# A nanobody against a bacterial CoA-binding protein

A tryptophan ended the chain of the target, a bacterial CoA-binding protein, and offered its broad indole ring to a nanobody binder.

Target sequence: MNPTEYGLIAVVGVSDNASKYGYKIFRDLLKAGYPVKGVNPKGGFVLGNRLYPSLDEIEKRPDLVITVIPPDATVAVIEQCNKLGIKTVWMQPGSESPAALKKAKLYGIKTVTACFMVQKGVW

Starting nanobody: QVQLQESGGGLVQAGGSLRLSCAKSGRGFFGLSMGWFRQAPGKEREFVAAISYIDGSTNYADSVKGRFTILRDKGMNTAYLQMNSLEPEDTAVYYCAAKVLDLVEGRPEDFWGQGTQVTVSS

This is the structural model for those sequences.
Amino acid sequence: MNPTEYGLIAVVGVSDNASKYGYKIFRDLLKAGYPVKGVNPKGGFVLGNRLYPSLDEIEKRPDLVITVIPPDATVAVIEQCNKLGIKTVWMQPGSESPAALKKAKLYGIKTVTACFMVQKGVW
Amino acid sequence: QVQLQESGGGLVQAGGSLRLSCAKSGRGFFGLSMGWFRQAPGKEREFVAAISYIDGSTNYADSVKGRFTILRDKGMNTAYLQMNSLEPEDTAVYYCAAKVLDLVEGRPEDFWGQGTQVTVSS
């Protein structure tokens, strides 16, 4: 059984630029063995994995969405999560906004606002 | 709620070894790391060792480097502290800690076990 408390993760805002957090988060989750898909409207490939243009193109519904995108784009992702029945969104610093948080609350979507790079570290 | 249960503590002679275990249970959490802290009588709780479930990185207090090893299981629910070459100064209550992302409350949280006593006699 998967050792995590959830199934599929989607990272929205994956970049082919290795210095960007979207790339680093995607890489780290792949290396740790999590089932993860990357989303970028431009498509492409990162670390040998196809990037999906949108969440709805991922055949299996993600259980957790991580956003690494501008705040305005996050509002649209929250709306898409509602349509798809995705109930948990983890927003990286710079990806959150009052509008996105308000919509998530309205839709019953649980949100986490925390830095993955800080949270993955040890004491 | 995350629950942490320590085991493996006890009395051991100086120079001996013990292995502590910590099991994490609970639903709705993204596991990030686990670690061990200790508190000797009259002292503040101090860091001992930690391991990331994400990248496998470890950190150790200088006082235990080379003697203690932190390990994790593949399931991300258990951490072990192998303690070798124990000294009387290692006598303390050892606390397991877990760093998680609480998917129910929507925030990062640290959880702590109740502690297990390790006593190293001369």

Numbering ran sequentially along each chain, not by an antibody scheme. All structures and binding effects were computed estimates, presumably reasonable but never measured.

At the start, the binder's Phe37, Phe47, Ala50, Ala97, Lys99 and Asp110 surrounded that tryptophan, Trp123. Among the binding loops, CDR1 met target Tyr34, CDR2 met target Lys120, and CDR3 reached target Trp90. Each design was made from the best so far, called the working design.

## CDR1, CDR3 and the target's strands

What was modeled first was p.Leu32Ser/p.Leu101Met, and it appeared to impair binding. Binder Leu32 had rested against target Gln119, and binder Leu101 against the target's strand residues Trp90 and Val112. The variant could not be placed reliably. Serine offers less nonpolar surface than leucine and methionine is more flexible, so either might have loosened the fit.

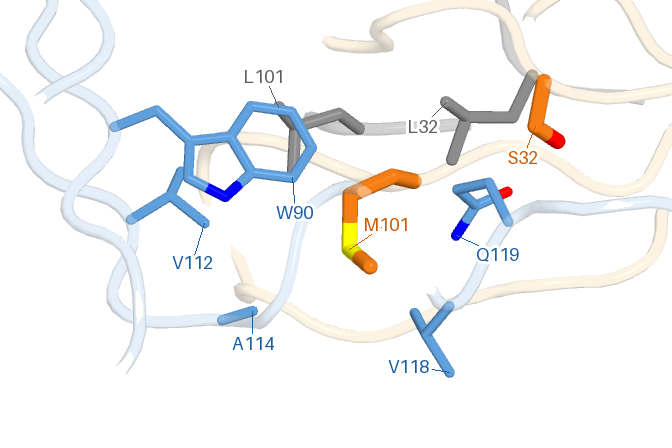
The p.Leu32Ser/p.Leu101Met replacements, with old side chains gray, new ones orange, and target residues including Trp90, Val112 and Gln119 blue. The close-ups each come from a single predicted structure, whose polar contacts are dashed; the text counts only contacts that most of the models share.

The p.Phe29Lys/p.Gly35Asp variant's predicted engagement with the target faded. Binder Phe29 had only grazed target Glu5 and Tyr6, as binder Gly35 had target Trp123. No dependable complex emerged, and such light contacts explained little, although a carboxylate near the indole might have been costly to bury.

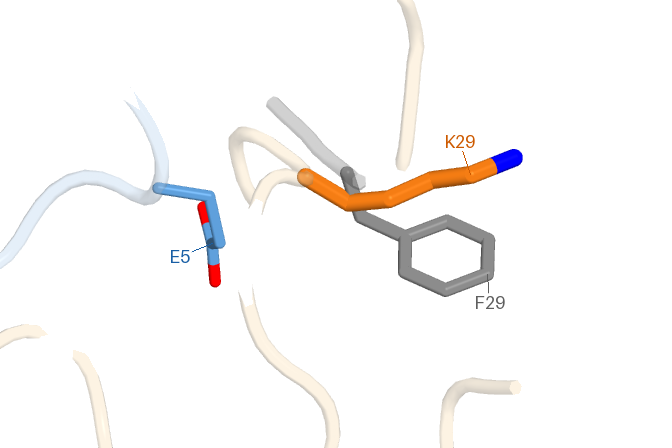
The p.Phe29Lys replacement laid onto the earlier pose, near target Glu5.

Adding p.Gly35Met/p.Leu103Lys was expected to make binding much weaker. Binder Leu103 had lain against target Thr88, and the new arrangement was uncertain. Lysine may have brought charge into a nonpolar contact, or methionine may have crowded target Trp123 where glycine had left room.

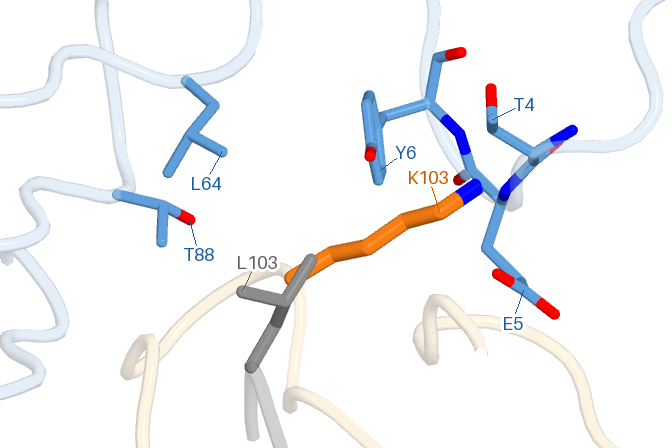
The p.Leu103Lys replacement laid onto the earlier pose, near target Leu64 and Thr88.

Modeling p.Met34Val/p.Leu101Glu suggested severely impaired binding, with no trustworthy placement. Binder Met34 had scarcely reached target Trp123, whereas binder Leu101 had covered target Trp90 and Val112. A charge on that hydrophobic patch was a plausible cause, though valine might also have disturbed the nanobody's core.

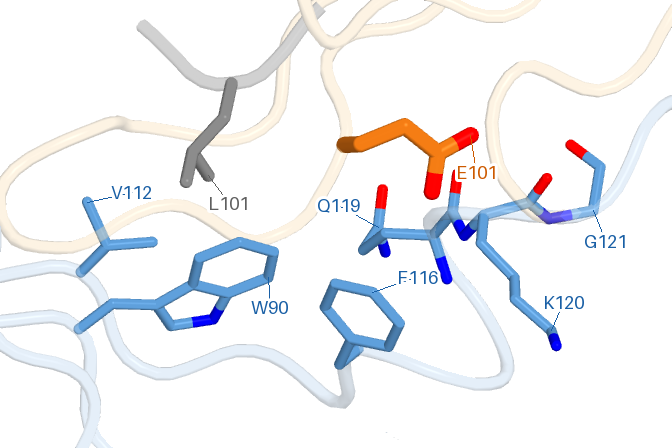
The p.Leu101Glu replacement laid onto the earlier pose, near target Trp90 and Val112.

The p.Tyr53Phe/p.Leu101Gly variant's computed engagement declined, and its position became unclear. Binder Tyr53, which had just brushed target Ala32, lost only a hydroxyl. Glycine removed the entire side chain that had met target Trp90 and Val112, which seemed the greater sacrifice.

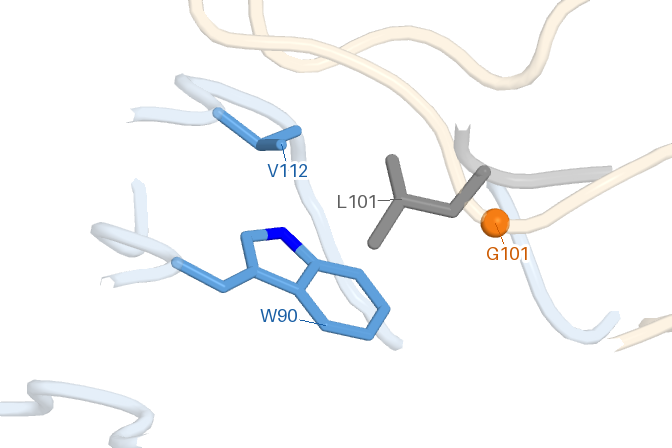
The p.Leu101Gly replacement laid onto the earlier pose, beside target Trp90 and Val112.

Introducing p.Leu101Tyr/p.Asp110Glu was predicted to weaken binding. Binder Asp110 had both touched and hydrogen-bonded to target Trp123, and no reliable new contacts could be read. Tyrosine may have been too bulky beside target Trp90, or glutamate too long. Every pair that replaced binder Leu101 had fared worse, suggesting that its branched shape mattered, although it was never replaced alone.

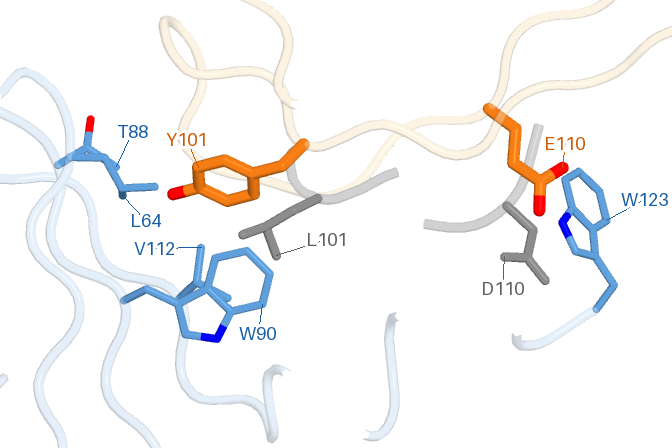
The p.Leu101Tyr/p.Asp110Glu replacements with target Trp90, Val112 and Trp123.

## Around the terminal tryptophan

What was modeled next was p.Phe29Lys/p.Lys99Met, and it appeared to impair binding. Binder Lys99 had lain against target Trp123, and methionine kept a similar length without the positive charge that an aromatic face can attract. With no credible pose, and binder Phe29 also replaced near target Glu5, the cause stayed open. The starting nanobody remained the working design.

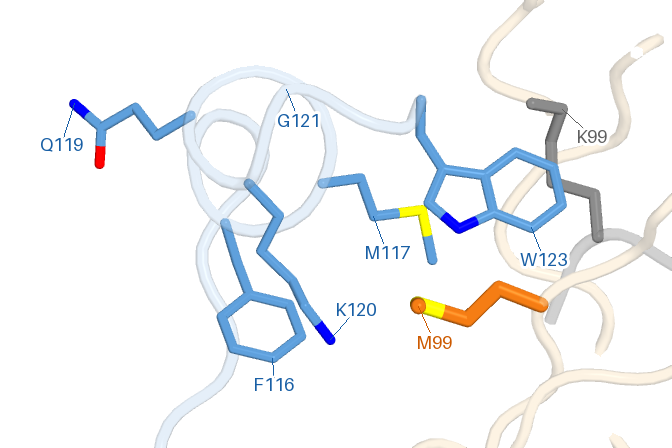
The p.Lys99Met replacement with target Gln119, Gly121 and Trp123.

The p.Leu32Phe/p.Lys99Arg variant's predicted engagement intensified, and it became the working design. Where leucine had met only target Gln119, binder Phe32 also reached target Trp90, Phe116 and Lys120. Binder Arg99 maintained the contact with target Trp123, offering a flat, charged group suited to an indole. The wider aromatic packing was an appealing explanation, but either replacement could have contributed.

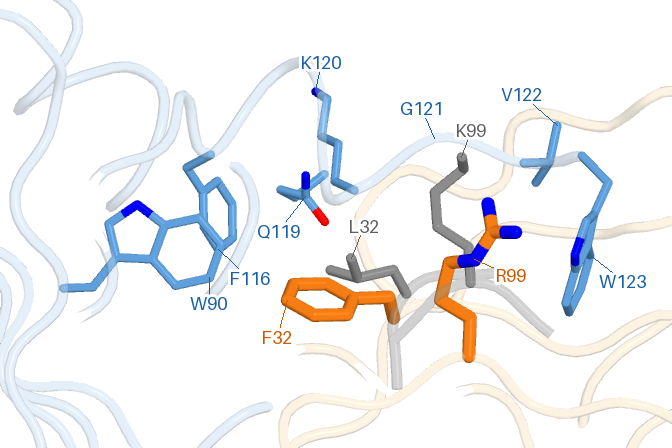
The p.Leu32Phe/p.Lys99Arg replacements with target Trp90, Phe116, Gln119, Lys120 and Trp123.

Adding p.Ala98Phe/p.Arg99Ile was expected to make binding far weaker, and the complex was left unresolved. Binder Ala98 had hardly met target Trp123, while binder Arg99 had leaned on it. Isoleucine, like methionine earlier, removed the cation, consistent with a preference for positive charge there. The phenylalanine's bulk was another possible cost.

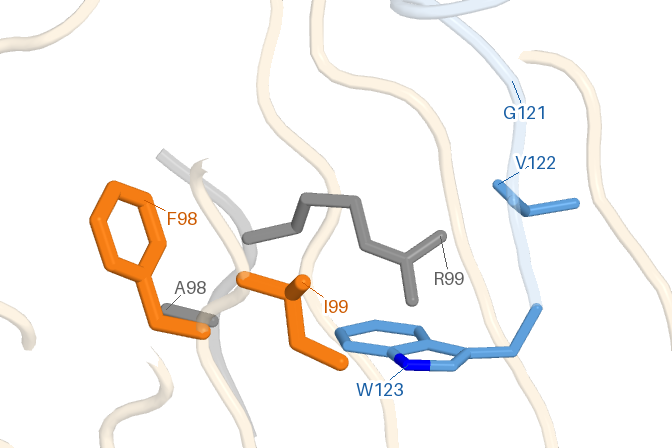
The p.Ala98Phe/p.Arg99Ile replacements laid onto the earlier pose, near target Gly121, Val122 and Trp123.

When p.Ala98Trp/p.Pro108Asn was modeled, binding appeared essentially unaffected, and the pair was not kept. Binder Trp98 stayed as marginal to target Trp123 as alanine had been. Binder Asn108 lay against target Trp90 and Gln119, where proline had only skimmed the latter, but binder Asp110 lost its packing with target Trp123. Gains and losses may have canceled. Tolerance of tryptophan also pointed toward the missing arginine as the preceding design's problem.

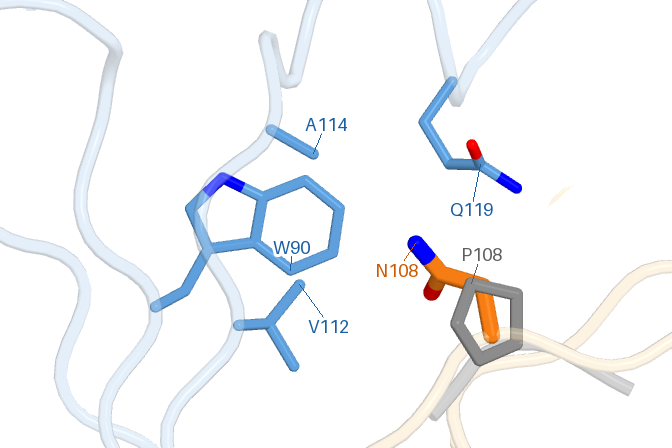
The p.Pro108Asn replacement with target Trp90, Val112, Ala114 and Gln119.

## The loops along target Lys110 to Lys120

The p.Gly31Met/p.Val104Tyr variant's computed engagement faded sharply. Binder Gly31 had made a backbone hydrogen bond to target Tyr34, and binder Val104 had sat at the fringe of target Lys110. Both replacements added bulk, but without a dependable structure the contacts could not show whether either caused crowding.

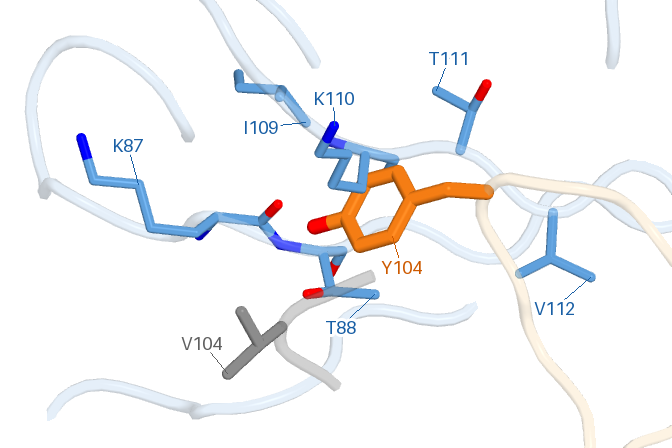
The p.Val104Tyr replacement laid onto the earlier pose, near target Thr88, Lys110 and Val112.

Introducing p.Ser52Asn/p.Pro108Leu was predicted to make binding weaker. Binder Asn52 preserved serine's hydrogen bond to the backbone of target Lys120, and binder Leu108 gained packing against target Val112 and Gln119. However, binder Asp55 lost its salt bridge to target Lys120, while binder Ala50 and Ile54 let go of target Val122 and Phe116, respectively. The larger asparagine may have displaced CDR2.

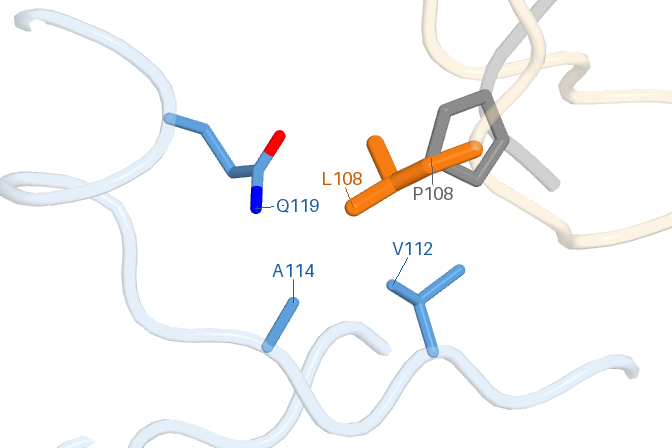
The p.Pro108Leu replacement with target Val112, Ala114 and Gln119.

What was modeled in this case was p.Ser33Thr/p.Asp55Phe, and it appeared to impair binding greatly. Binder Ser33 had lightly touched the target's last three residues, and binder Asp55 had paired with target Lys120. No convincing pose remained. Phenylalanine cannot form a salt bridge, so loss of the charge pair was a reasonable suspect.

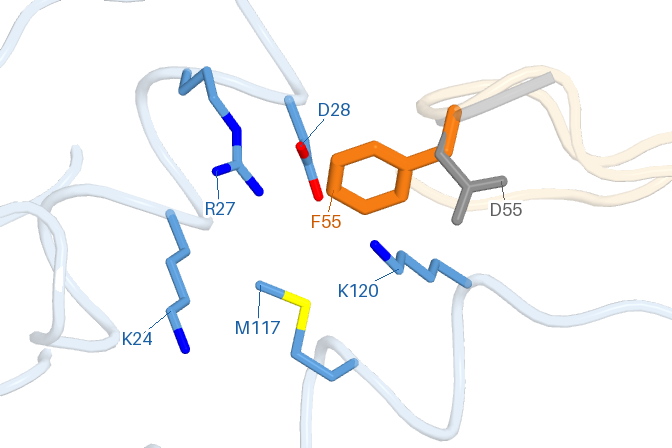
The p.Asp55Phe replacement laid onto the earlier pose, near target Arg27, Asp28 and Lys120.

The p.Gly31Leu/p.Pro108Phe variant's predicted engagement intensified greatly, and both replacements entered the working design. Binder Leu31 retained the backbone hydrogen bond to target Tyr34. In place of proline's glancing contact, binder Phe108 spread across target Trp90, Val112 and Gln119. Its ring plausibly filled out the hydrophobic cluster formed by binder Phe32 and Leu101 around target Trp90, though its effect was not separated from that of binder Leu31.

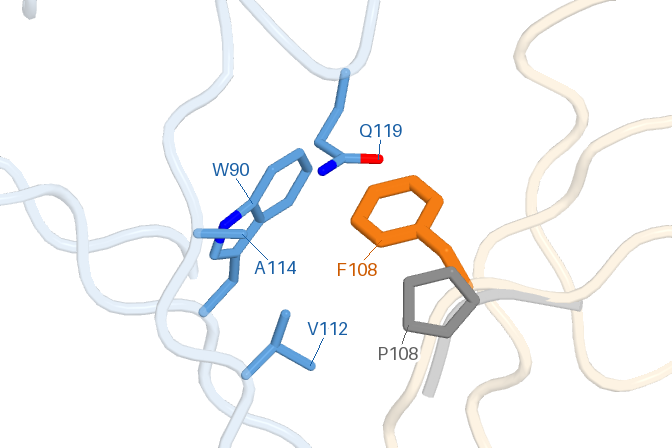
The p.Pro108Phe replacement with target Trp90, Val112, Ala114 and Gln119.

Adding p.Ser33Thr/p.Gly106Pro was expected to weaken binding. Both positions had been peripheral. Now binder Thr33 hydrogen-bonded to the backbone of target Gly121 and met target Val122 and Trp123, while binder Pro106 lay against target Thr88, Lys110 and Val112. Binder Glu105 even gained a salt bridge to target Lys110, although binder Leu103 left target Thr88 and binder Met76 left target Gly33. The contacts did not readily explain the decline; proline may have strained the loop.

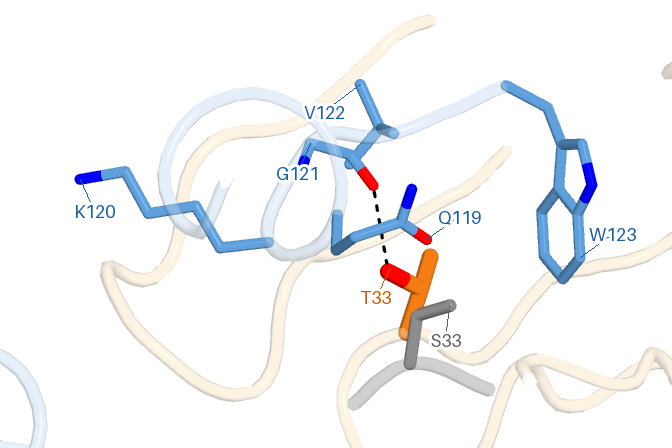
The p.Ser33Thr replacement with target Gly121, Val122 and Trp123.

## The target's terminal loops and the Trp90 patch

Modeling p.Phe30Tyr/p.Val104Ala suggested enhanced binding, and the pair was carried forward. Binder Tyr30 kept phenylalanine's contacts with target Gly7, Ile9, Tyr34 and Leu64, adding packing against target Tyr6 and a hydrogen bond to the backbone of target Gly7. Binder Ala104, like valine, only brushed target Lys110, and binder Lys24 regained a salt bridge to target Glu5 seen at the start. The new hydroxyl offered a likely explanation, though alanine may have shared the credit.

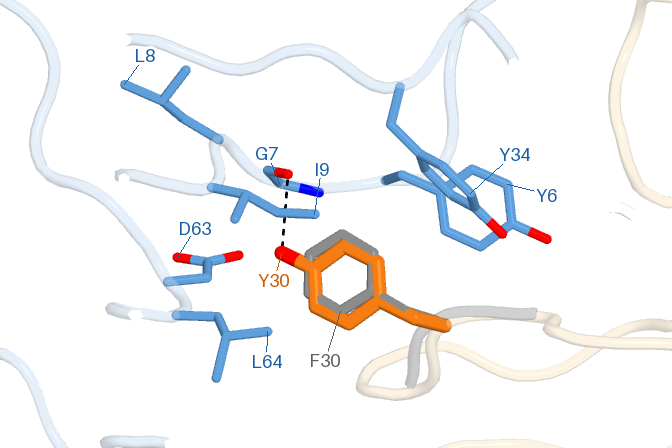
The p.Phe30Tyr replacement with target Tyr6, Gly7, Ile9, Tyr34 and Leu64.

The p.Gly26Lys/p.Asn59Val variant's computed engagement faded. Binder Gly26 had grazed target Glu5, yet lysine found no lasting partner despite its complementary charge. Binder Val59 exchanged asparagine's hydrogen bond to the backbone of target Trp123 for packing against target Val122. Binder Phe47 also lost target Trp123, and binder Lys24 its salt bridge. The new nonpolar contact apparently failed to repay these losses.

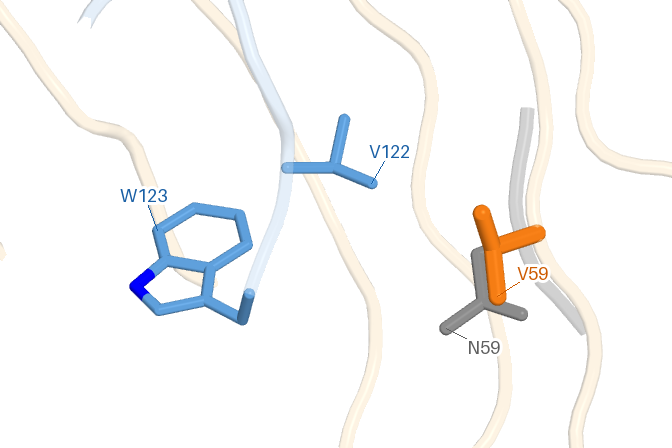
The p.Asn59Val replacement with target Val122 and Trp123.

Adding p.Phe108Asp/p.Asp110Glu was predicted to make binding much weaker. Binder Phe108 had covered target Trp90, Val112, Ala114 and Gln119, whereas aspartate scarcely reached the first of these. Binder Phe32 lost target Gln119, and binder Leu101 lost target Val112. Binder Glu110 turned a by then faint contact with target Trp123 into packing and a hydrogen bond, but disruption of the hydrophobic cluster probably outweighed that gain.

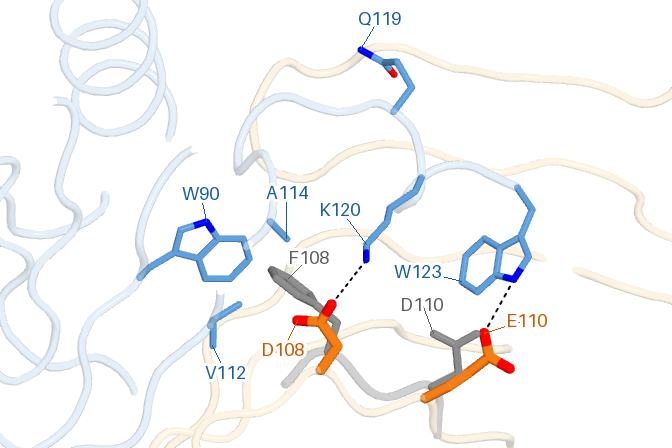
The p.Phe108Asp/p.Asp110Glu replacements with target Trp90, Val112, Gln119 and Trp123.

## The whole interface

The best design carried p.Phe30Tyr/p.Gly31Leu/p.Leu32Phe/p.Lys99Arg/p.Val104Ala/p.Pro108Phe. It was predicted to bind far better than the starting nanobody, through a confidently modeled interface.

Final nanobody: QVQLQESGGGLVQAGGSLRLSCAKSGRGFYLFSMGWFRQAPGKEREFVAAISYIDGSTNYADSVKGRFTILRDKGMNTAYLQMNSLEPEDTAVYYCAARVLDLAEGRFEDFWGQGTQVTVSS

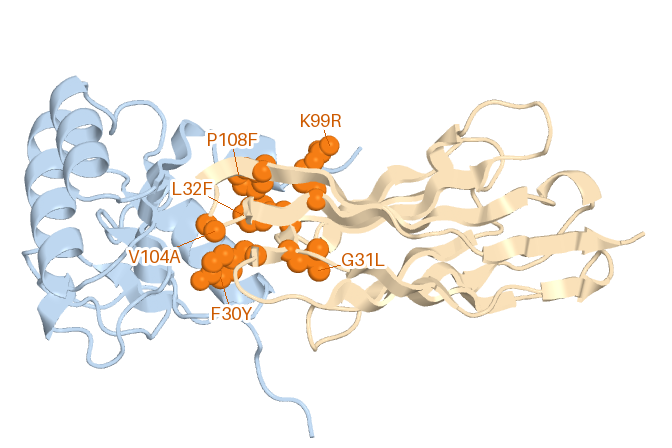
The whole final complex, with the target pale blue, the binder pale orange and side chains that differ from the start as orange spheres.

The predictions favored broad nonpolar coverage of the surface around target Trp90, with phenylalanines at binder positions 32 and 108 and leucines at 101 and 103. Near target Tyr34, they favored binder Tyr30, an aromatic residue able to hydrogen-bond to the target's backbone, alongside binder Leu31. Target Trp123 was best accommodated by binder Phe37, Phe47, Ala50 and Ala97, with a long cation at binder position 99. In CDR2, the preferred designs retained short polar side chains: binder Ser52 and Asn59 for bonds to the target's backbone, and binder Asp55 for the charge of target Lys120.

The predictions disfavored designs that put charge at binder positions 101, 103 or 108, enlarged binder Gly35, or removed the charge at binder positions 55 or 99. Because replacements came in pairs, these preferences remained inferences. Extra contacts alone were not enough: the favored designs extended aromatic packing while preserving the polar anchors of CDR2.